# Designing a minibinder against thioredoxin

The target is thioredoxin: MAIVKATDQSFSAETSEGVVLADFWAPWCGPCKMIAPVLEELDQEMGDKLKIVKIDVDENQETAGKYGVMSIPTLLVLKDGEVVETSVGFKPKEALQELVNKHL

The starting design is a 72-residue minibinder: DELLKRKPSRKELRRMKREMERIFRRAKRKGLFKSKFEIRHYKFILENFSEDEYDENFVLQYLMLRRRYGNQ

The two are predicted to dock like this:
């Protein structure tokens, strides 16, 4: 499953079903860039069990506010559209996988 | 061990916070930030700083801010 690029208009729909890991990022955010390869690995390893969605907070200025995201990187785990985990700051693959696995 | 030697002291964390505040205020005054979100992001990190609760994310954010804006 390819990583999905979401917008303010599509984020709710893209995150509404199943277990979704949503990555709030921006191009100026160095630590966000460190997470990108971790997300590629998780996407390859988890297959259809996990959908990964990325949203650029500079291009999409409404969604971070709606979900209470005050700093980046922030990753949310959503299950059927509900936020079930929040991860603030850089985390290694194993930590993110553990958060996701709680809700599979 | 060596991992313990990598942890900043409380004194070092306070110095990082002061330098981060200086860089942040200067970059904001000069209009160097890319968005209002970036301004809020660093303000939030500074407001939540605690020298008593070591946060690796704070150190990483400090280093990246310094690298990007420290010589501006």
């Amino acid at each position: 499953m390819a990583i999905v690029k979401a917008t303010d208009q599509s984020f709710s729909a893209e995150t509404s079903e199943g277990v979704v890991l949503a990555d709030f990022w921006a191009p100026w955010c160095g630590p966000c860039k460190m997470i990108a390869p971790v997300l590629e690995e998780l996407d390859q390893e988890m297959g259809d069990k996990l959908k990964i969605v990325k949203i650029d907070v500079d291009e999409n200025q409404e969604t971070a506010g709606k979900y209470g995201v005050m700093s980046i990187p922030t990753l949310l785990v959503l299950k059927d559209g509900e936020v079930v985990e929040t991860s603030v700051g850089f985390k290694p693959k194993e930590a993110l996988q553990e958060l996701v696995n709680k809700h599979l | 061990d060596e991992l313990l030697k990598r942890k900043p002291s409380r004194k070092e964390l306070r110095r990082m916070k002061r330098e981060m505040e200086r860089i942040f205020r200067r970059a904001k005054r000069k209009g160097l930030f890319k968005s209002k979100f970036e301004i809020r992001h660093y303000k939030f990190i500074l407001e939540n700083f605690s020298e008593d609760e070591y946060d690796e994310n704070f150190v990483l954010q400090y280093l990246m801010l310094r690298r990007r804006y420290g010589n501006q």

Every structure and binding effect described here is predicted by computation, and none has been measured.

Trial 1. The starting design is our initial working design, and the first substitutions are F37L/R68M. F37, in the binder's second helix, rests against the target's W28, V57, A64, S71 and I72. R68, in the third helix, lies against W28 and hydrogen-bonds to its backbone. With F37L/R68M, the modelled complex seems more loosely bound, so the pair is dropped. No reliable bound structure emerges. Leucine may be too small to replace the phenyl ring, but this trial cannot separate the two changes.

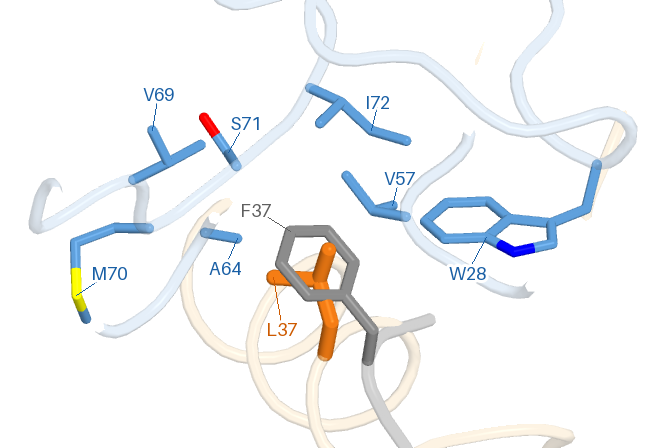
The binder's F37L is shown with the old side chain in gray, the new one in orange, and target residues including W28, V57 and I72 in blue. Here and below, any dashes link polar atoms that lie close in one sampled model; a bond that most other predictions lack is treated as absent in the text.

Trial 2. L60E puts a negative charge in the third helix, where leucine touches the target's P31 and M34. Once L60E is made, the predicted interaction is about as strong as before, and the working design keeps leucine. The glutamate reaches P31 but not M34. Elsewhere, binder M64 picks up target W28 and C29, while binder N57 loses target G89. These gains and losses may roughly cancel.

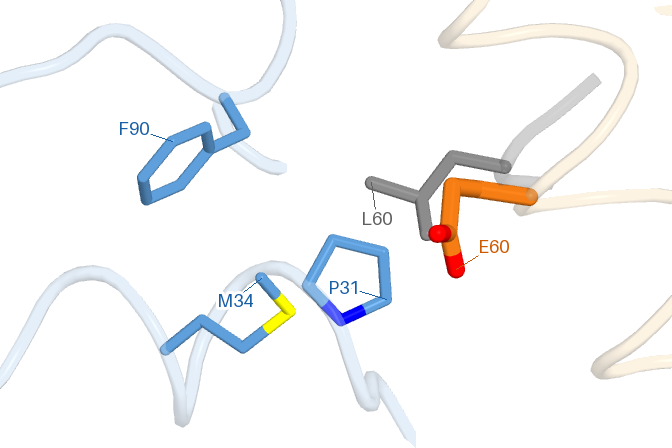
The binder's L60E is shown with target P31, M34 and F90.

Trial 3. E38F/Y42K changes two second-helix residues that both lean on the target's W28. Upon these substitutions, the complex is predicted to form far less readily, and neither is kept. The binder can no longer be placed with confidence. Trading an acid for a bulky ring, and a ring for a positive charge, plausibly disrupts the fit around the tryptophan, though either change could be responsible.

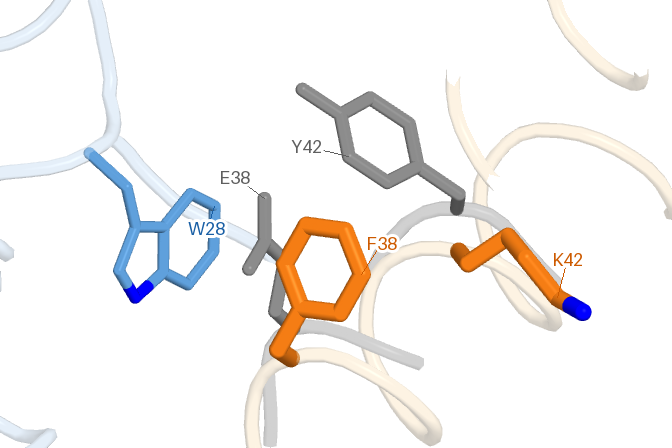
The binder's E38F/Y42K is shown with target W28.

Trial 4. F37I/F44R replaces two phenylalanines in the second helix. F37 spans the target patch around W28, V57 and I72, while F44 lies on the target's M70 and S71. Predicted affinity declines from that of the working design, which stays as it is. R44 retains both partners, but I37 touches only V57 and the target's Q61. Position 37 is thus the likelier cause, since a short, branched side chain seems unable to cover the same surface as a ring.

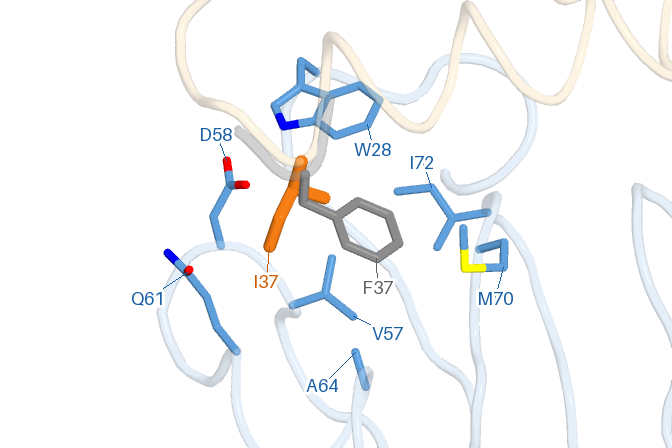
The binder's F37I is shown with target residues including W28, V57, Q61 and I72.

Trial 5. L60W/R68Y brings two aromatic residues into the third helix. L60 contacts the target's P31 and M34, and R68 contacts target W28, with a hydrogen bond to its backbone. It would seem that L60W/R68Y leaves predicted affinity lower, and the pair is set aside. W60 meets the same residues as leucine did, while Y68 only grazes W28 and makes no hydrogen bond. The cost could come from extra bulk at 60 or the loss of a flexible, positive side chain at 68.

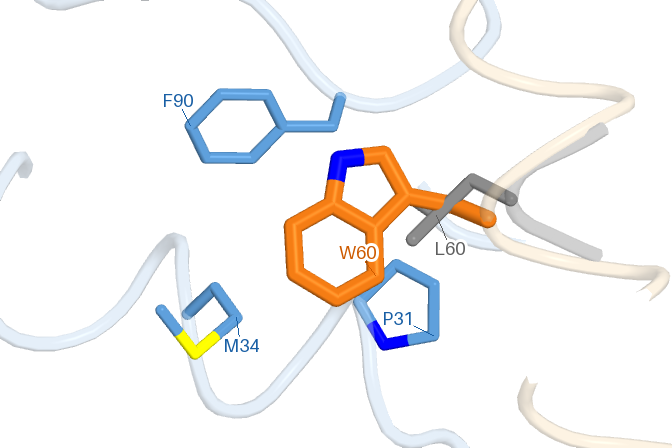
The binder's L60W is shown with target P31, M34 and F90.

Trial 6. S35K/H41V alters two polar residues. S35, in the loop before the second helix, hydrogen-bonds to the target's D58. H41, within that helix, sits against target W28, S71 and I72 and hydrogen-bonds to the I72 backbone. With S35K/H41V, the modelled complex seems far more loosely bound, and both are discarded. There is no dependable structure to inspect. Valine's side chain cannot hydrogen-bond, and lysine is much longer than serine, so both polar links may be lost.

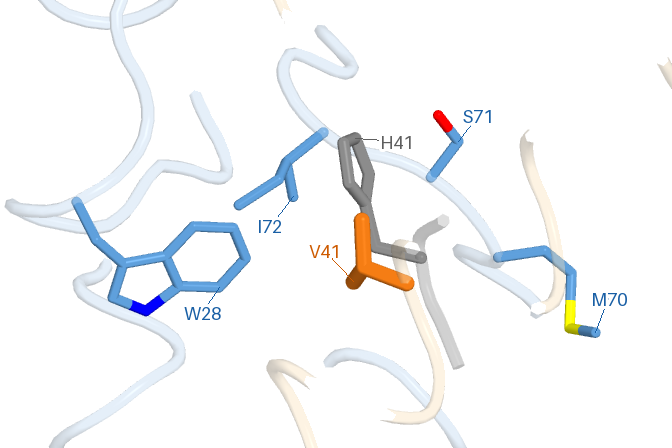
The binder's H41V is shown with target W28, M70, S71 and I72.

Trial 7. F44Y adds a hydroxyl to the ring that lies on the target's M70 and S71. Once it is made, the computed interaction is essentially preserved, and the working design retains F44. Tyrosine touches the same two loop residues, which suggests that the hydroxyl has room but nothing useful to do.

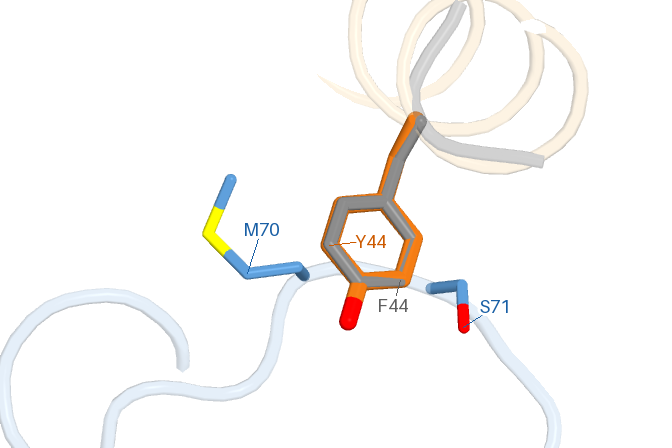
The binder's F44Y is shown with target M70 and S71.

Trial 8. F44Q exchanges that same ring, beside target M70 and S71, for a flexible amide. Upon F44Q, the complex is expected to form about as readily, and the substitution is not carried forward. Glutamine keeps both contacts, and binder F37 now reaches M70 as well. Position 44 apparently does not need to be aromatic.

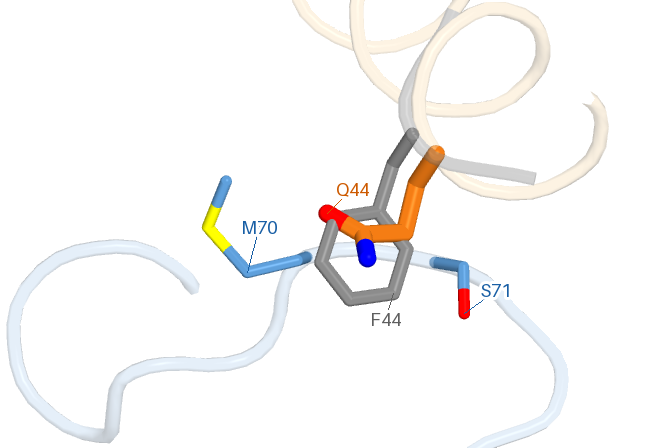
The binder's F44Q is shown with target M70 and S71.

Trial 9. K34W/E38M replaces two charged residues with hydrophobic ones. K34 in the loop and E38 in the second helix both touch the target's W28. Computed affinity falls below that of the working design, so neither is adopted. M38 still lies against W28, but W34 hardly reaches it. Added hydrophobic surface probably helps only where it fits, and the original charges may also matter.

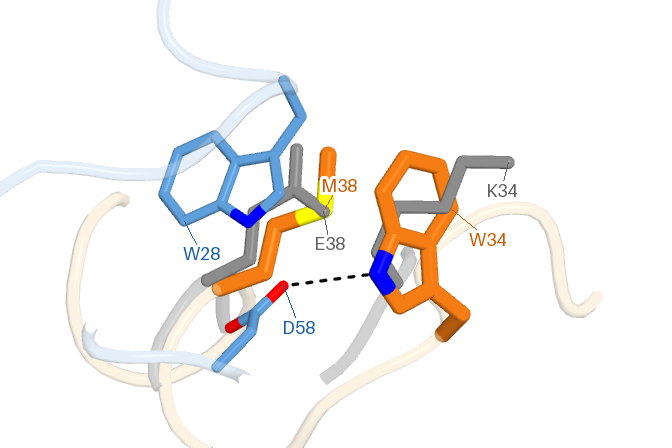
The binder's K34W/E38M is shown with target W28 and D58.

Trial 10. R68K shortens the third-helix side chain that rests on target W28 and hydrogen-bonds to its backbone, while keeping the positive charge. It would seem that R68K leaves predicted affinity higher, and it enters the working design. The contacts do not explain this: lysine only brushes W28, the hydrogen bond is gone, and binder F37 loses target A64 and S71. Arginine's hydrogen bond appears dispensable, so its loss alone is unlikely to account for trials 1 and 5.

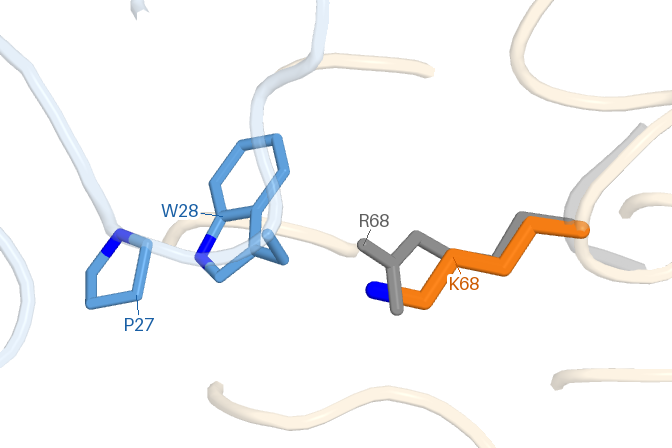
The binder's R68K is shown with target P27 and W28.

Trial 11. E38S/H41S places two serines in the second helix. E38 touches target W28, while H41 touches target W28, S71 and I72 and bonds to the I72 backbone. With E38S/H41S, the predicted complex seems much more loosely bound, and the pair is rejected. The binder's position is too uncertain to assign contacts. Serine may be too short to do either job. Both trials that replace H41 fare very poorly, although neither changes it alone.

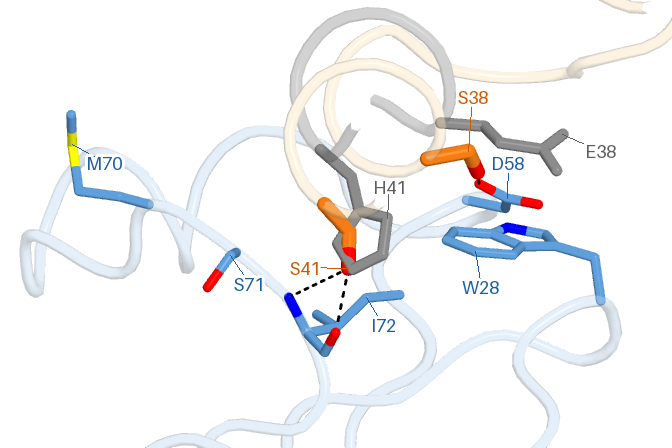
The binder's E38S/H41S is shown with target residues including W28, S71 and I72.

Trial 12. M16L/M64F swaps two methionines. M16, in the first helix, has no lasting contact with the target, and M64, in the third, touches target P31. Once M16L/M64F is made, the predicted interaction is greatly strengthened, and both substitutions join R68K in the working design. L16 still makes no steady contact, whereas F64 covers the target's G30, P31 and M34. A flat ring should suit this nonpolar stretch of helix, where glycine leaves room for a close approach. That makes F64 the likelier source of the gain, though an indirect contribution from L16 cannot be excluded.

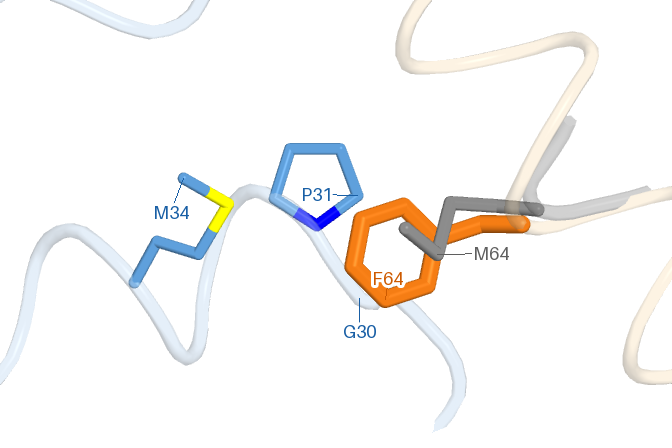
The binder's M64F is shown with target G30, P31 and M34.

Trial 13. K43R exchanges one positive residue for another at a second-helix position with no persistent target contact. Upon K43R, the modelled complex forms about as readily, and lysine stays. Arginine finds no steady partner on the target either. Binder R40 loses its contact with target M70, which hints that this contact contributes little.

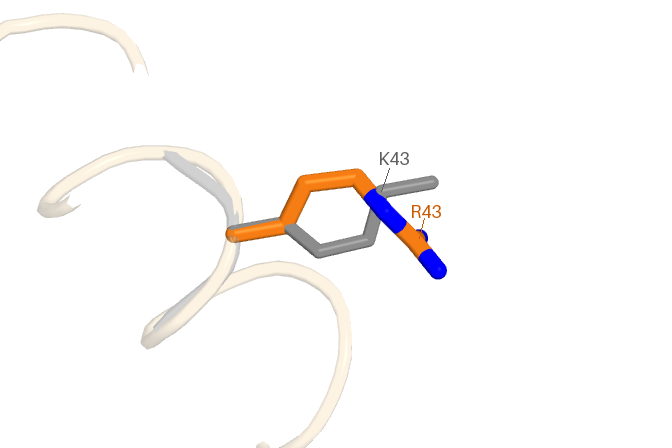
The binder's K43R is shown, with no target residue near enough to be drawn.

Trial 14. F37L is now tried alone. In the current working design, F37 contacts the target's W28, V57, A64 and I72. Predicted affinity declines, so phenylalanine remains. Leucine touches only target V57 and Q61, just as isoleucine did in trial 4, and binder R40 loses target M70. This single substitution supports the earlier suspicion that the ring bridges W28 and I72 in a way these smaller aliphatic side chains cannot.

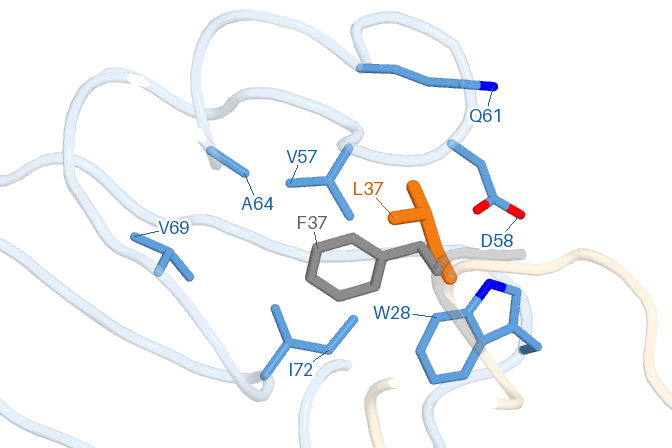
The binder's F37L is shown with target residues including W28, V57, Q61 and I72.

Trial 15. K11R changes a first-helix lysine that makes no regular contact with the target. It would seem that K11R leaves computed affinity roughly where it was, and it is not retained. Arginine also stays out of the interface and carries the same charge, so the target probably sees little difference.

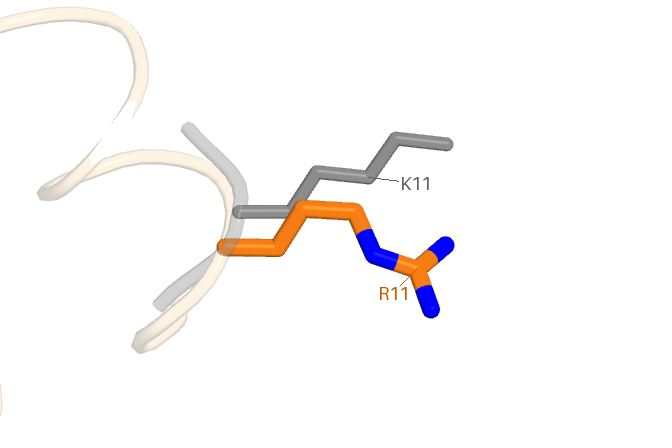
The binder's K11R is shown, with no target residue close enough to appear.

Trial 16. E38W puts a tryptophan in the second helix, where glutamate lies against the target's W28. With E38W, the modelled complex seems far more loosely bound, and E38 is kept. The new side chain contacts target A26, C29 and I72 and hydrogen-bonds to target D58, which also gains a salt bridge with binder K34. However, binder positions 34, 37 and 38 all lose W28, and binder S35 loses its bond to D58. The large ring seems to make its own contacts at the expense of a more valuable arrangement around W28.

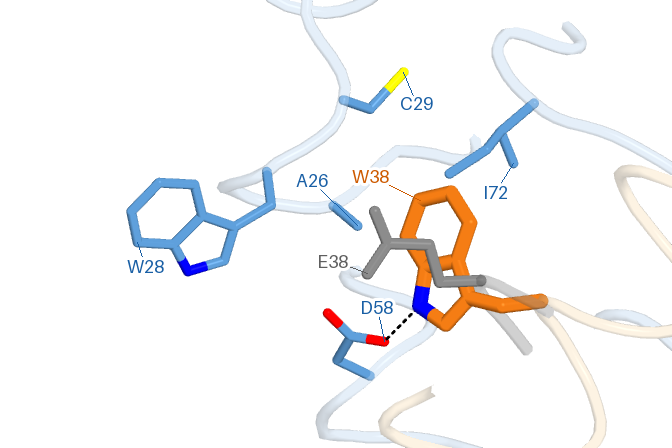
The binder's E38W is shown with target A26, W28, C29, D58 and I72.

The best design overall carries M16L/M64F/R68K. Its interface is modelled with confidence, and it is predicted to bind far better than the starting design.

Its sequence is: DELLKRKPSRKELRRLKREMERIFRRAKRKGLFKSKFEIRHYKFILENFSEDEYDENFVLQYLFLRRKYGNQ

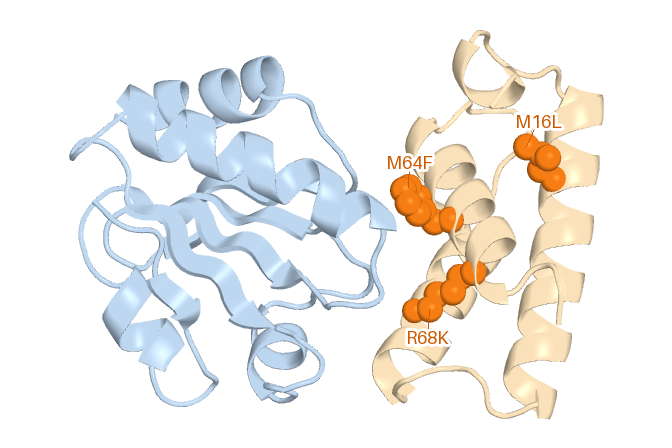
The whole final complex is shown with the target in pale blue, the binder in pale orange and the side chains of M16L/M64F/R68K as orange spheres.

The predictions favor a binder that surrounds the target's W28 and hydrogen-bonds to the backbone of its I72. On the binder, that means phenylalanine at 37 to span both residues, and probably histidine at 41, which touches both and supplies one backbone bond. The binder's Q61 supplies another, though it is never varied. Binder K34 and E38 flank W28, and S35 bonds to target D58. Every trial that replaces one of these three fares worse, but only E38W tests one alone.

In the binder's third helix, the predictions favor phenylalanine at 64, tested together with L16, to cover target G30, P31 and M34. They also prefer lysine to arginine at 68, for reasons the contacts leave open. Binder position 44 accepts tyrosine or glutamine, 60 accepts glutamate, and 11 and 43 accept arginine, all without gain. The changes to avoid are smaller aliphatic residues at 37, tryptophan at 38 and, less certainly, short side chains at 41 or other replacements that disturb the fit around the target's W28.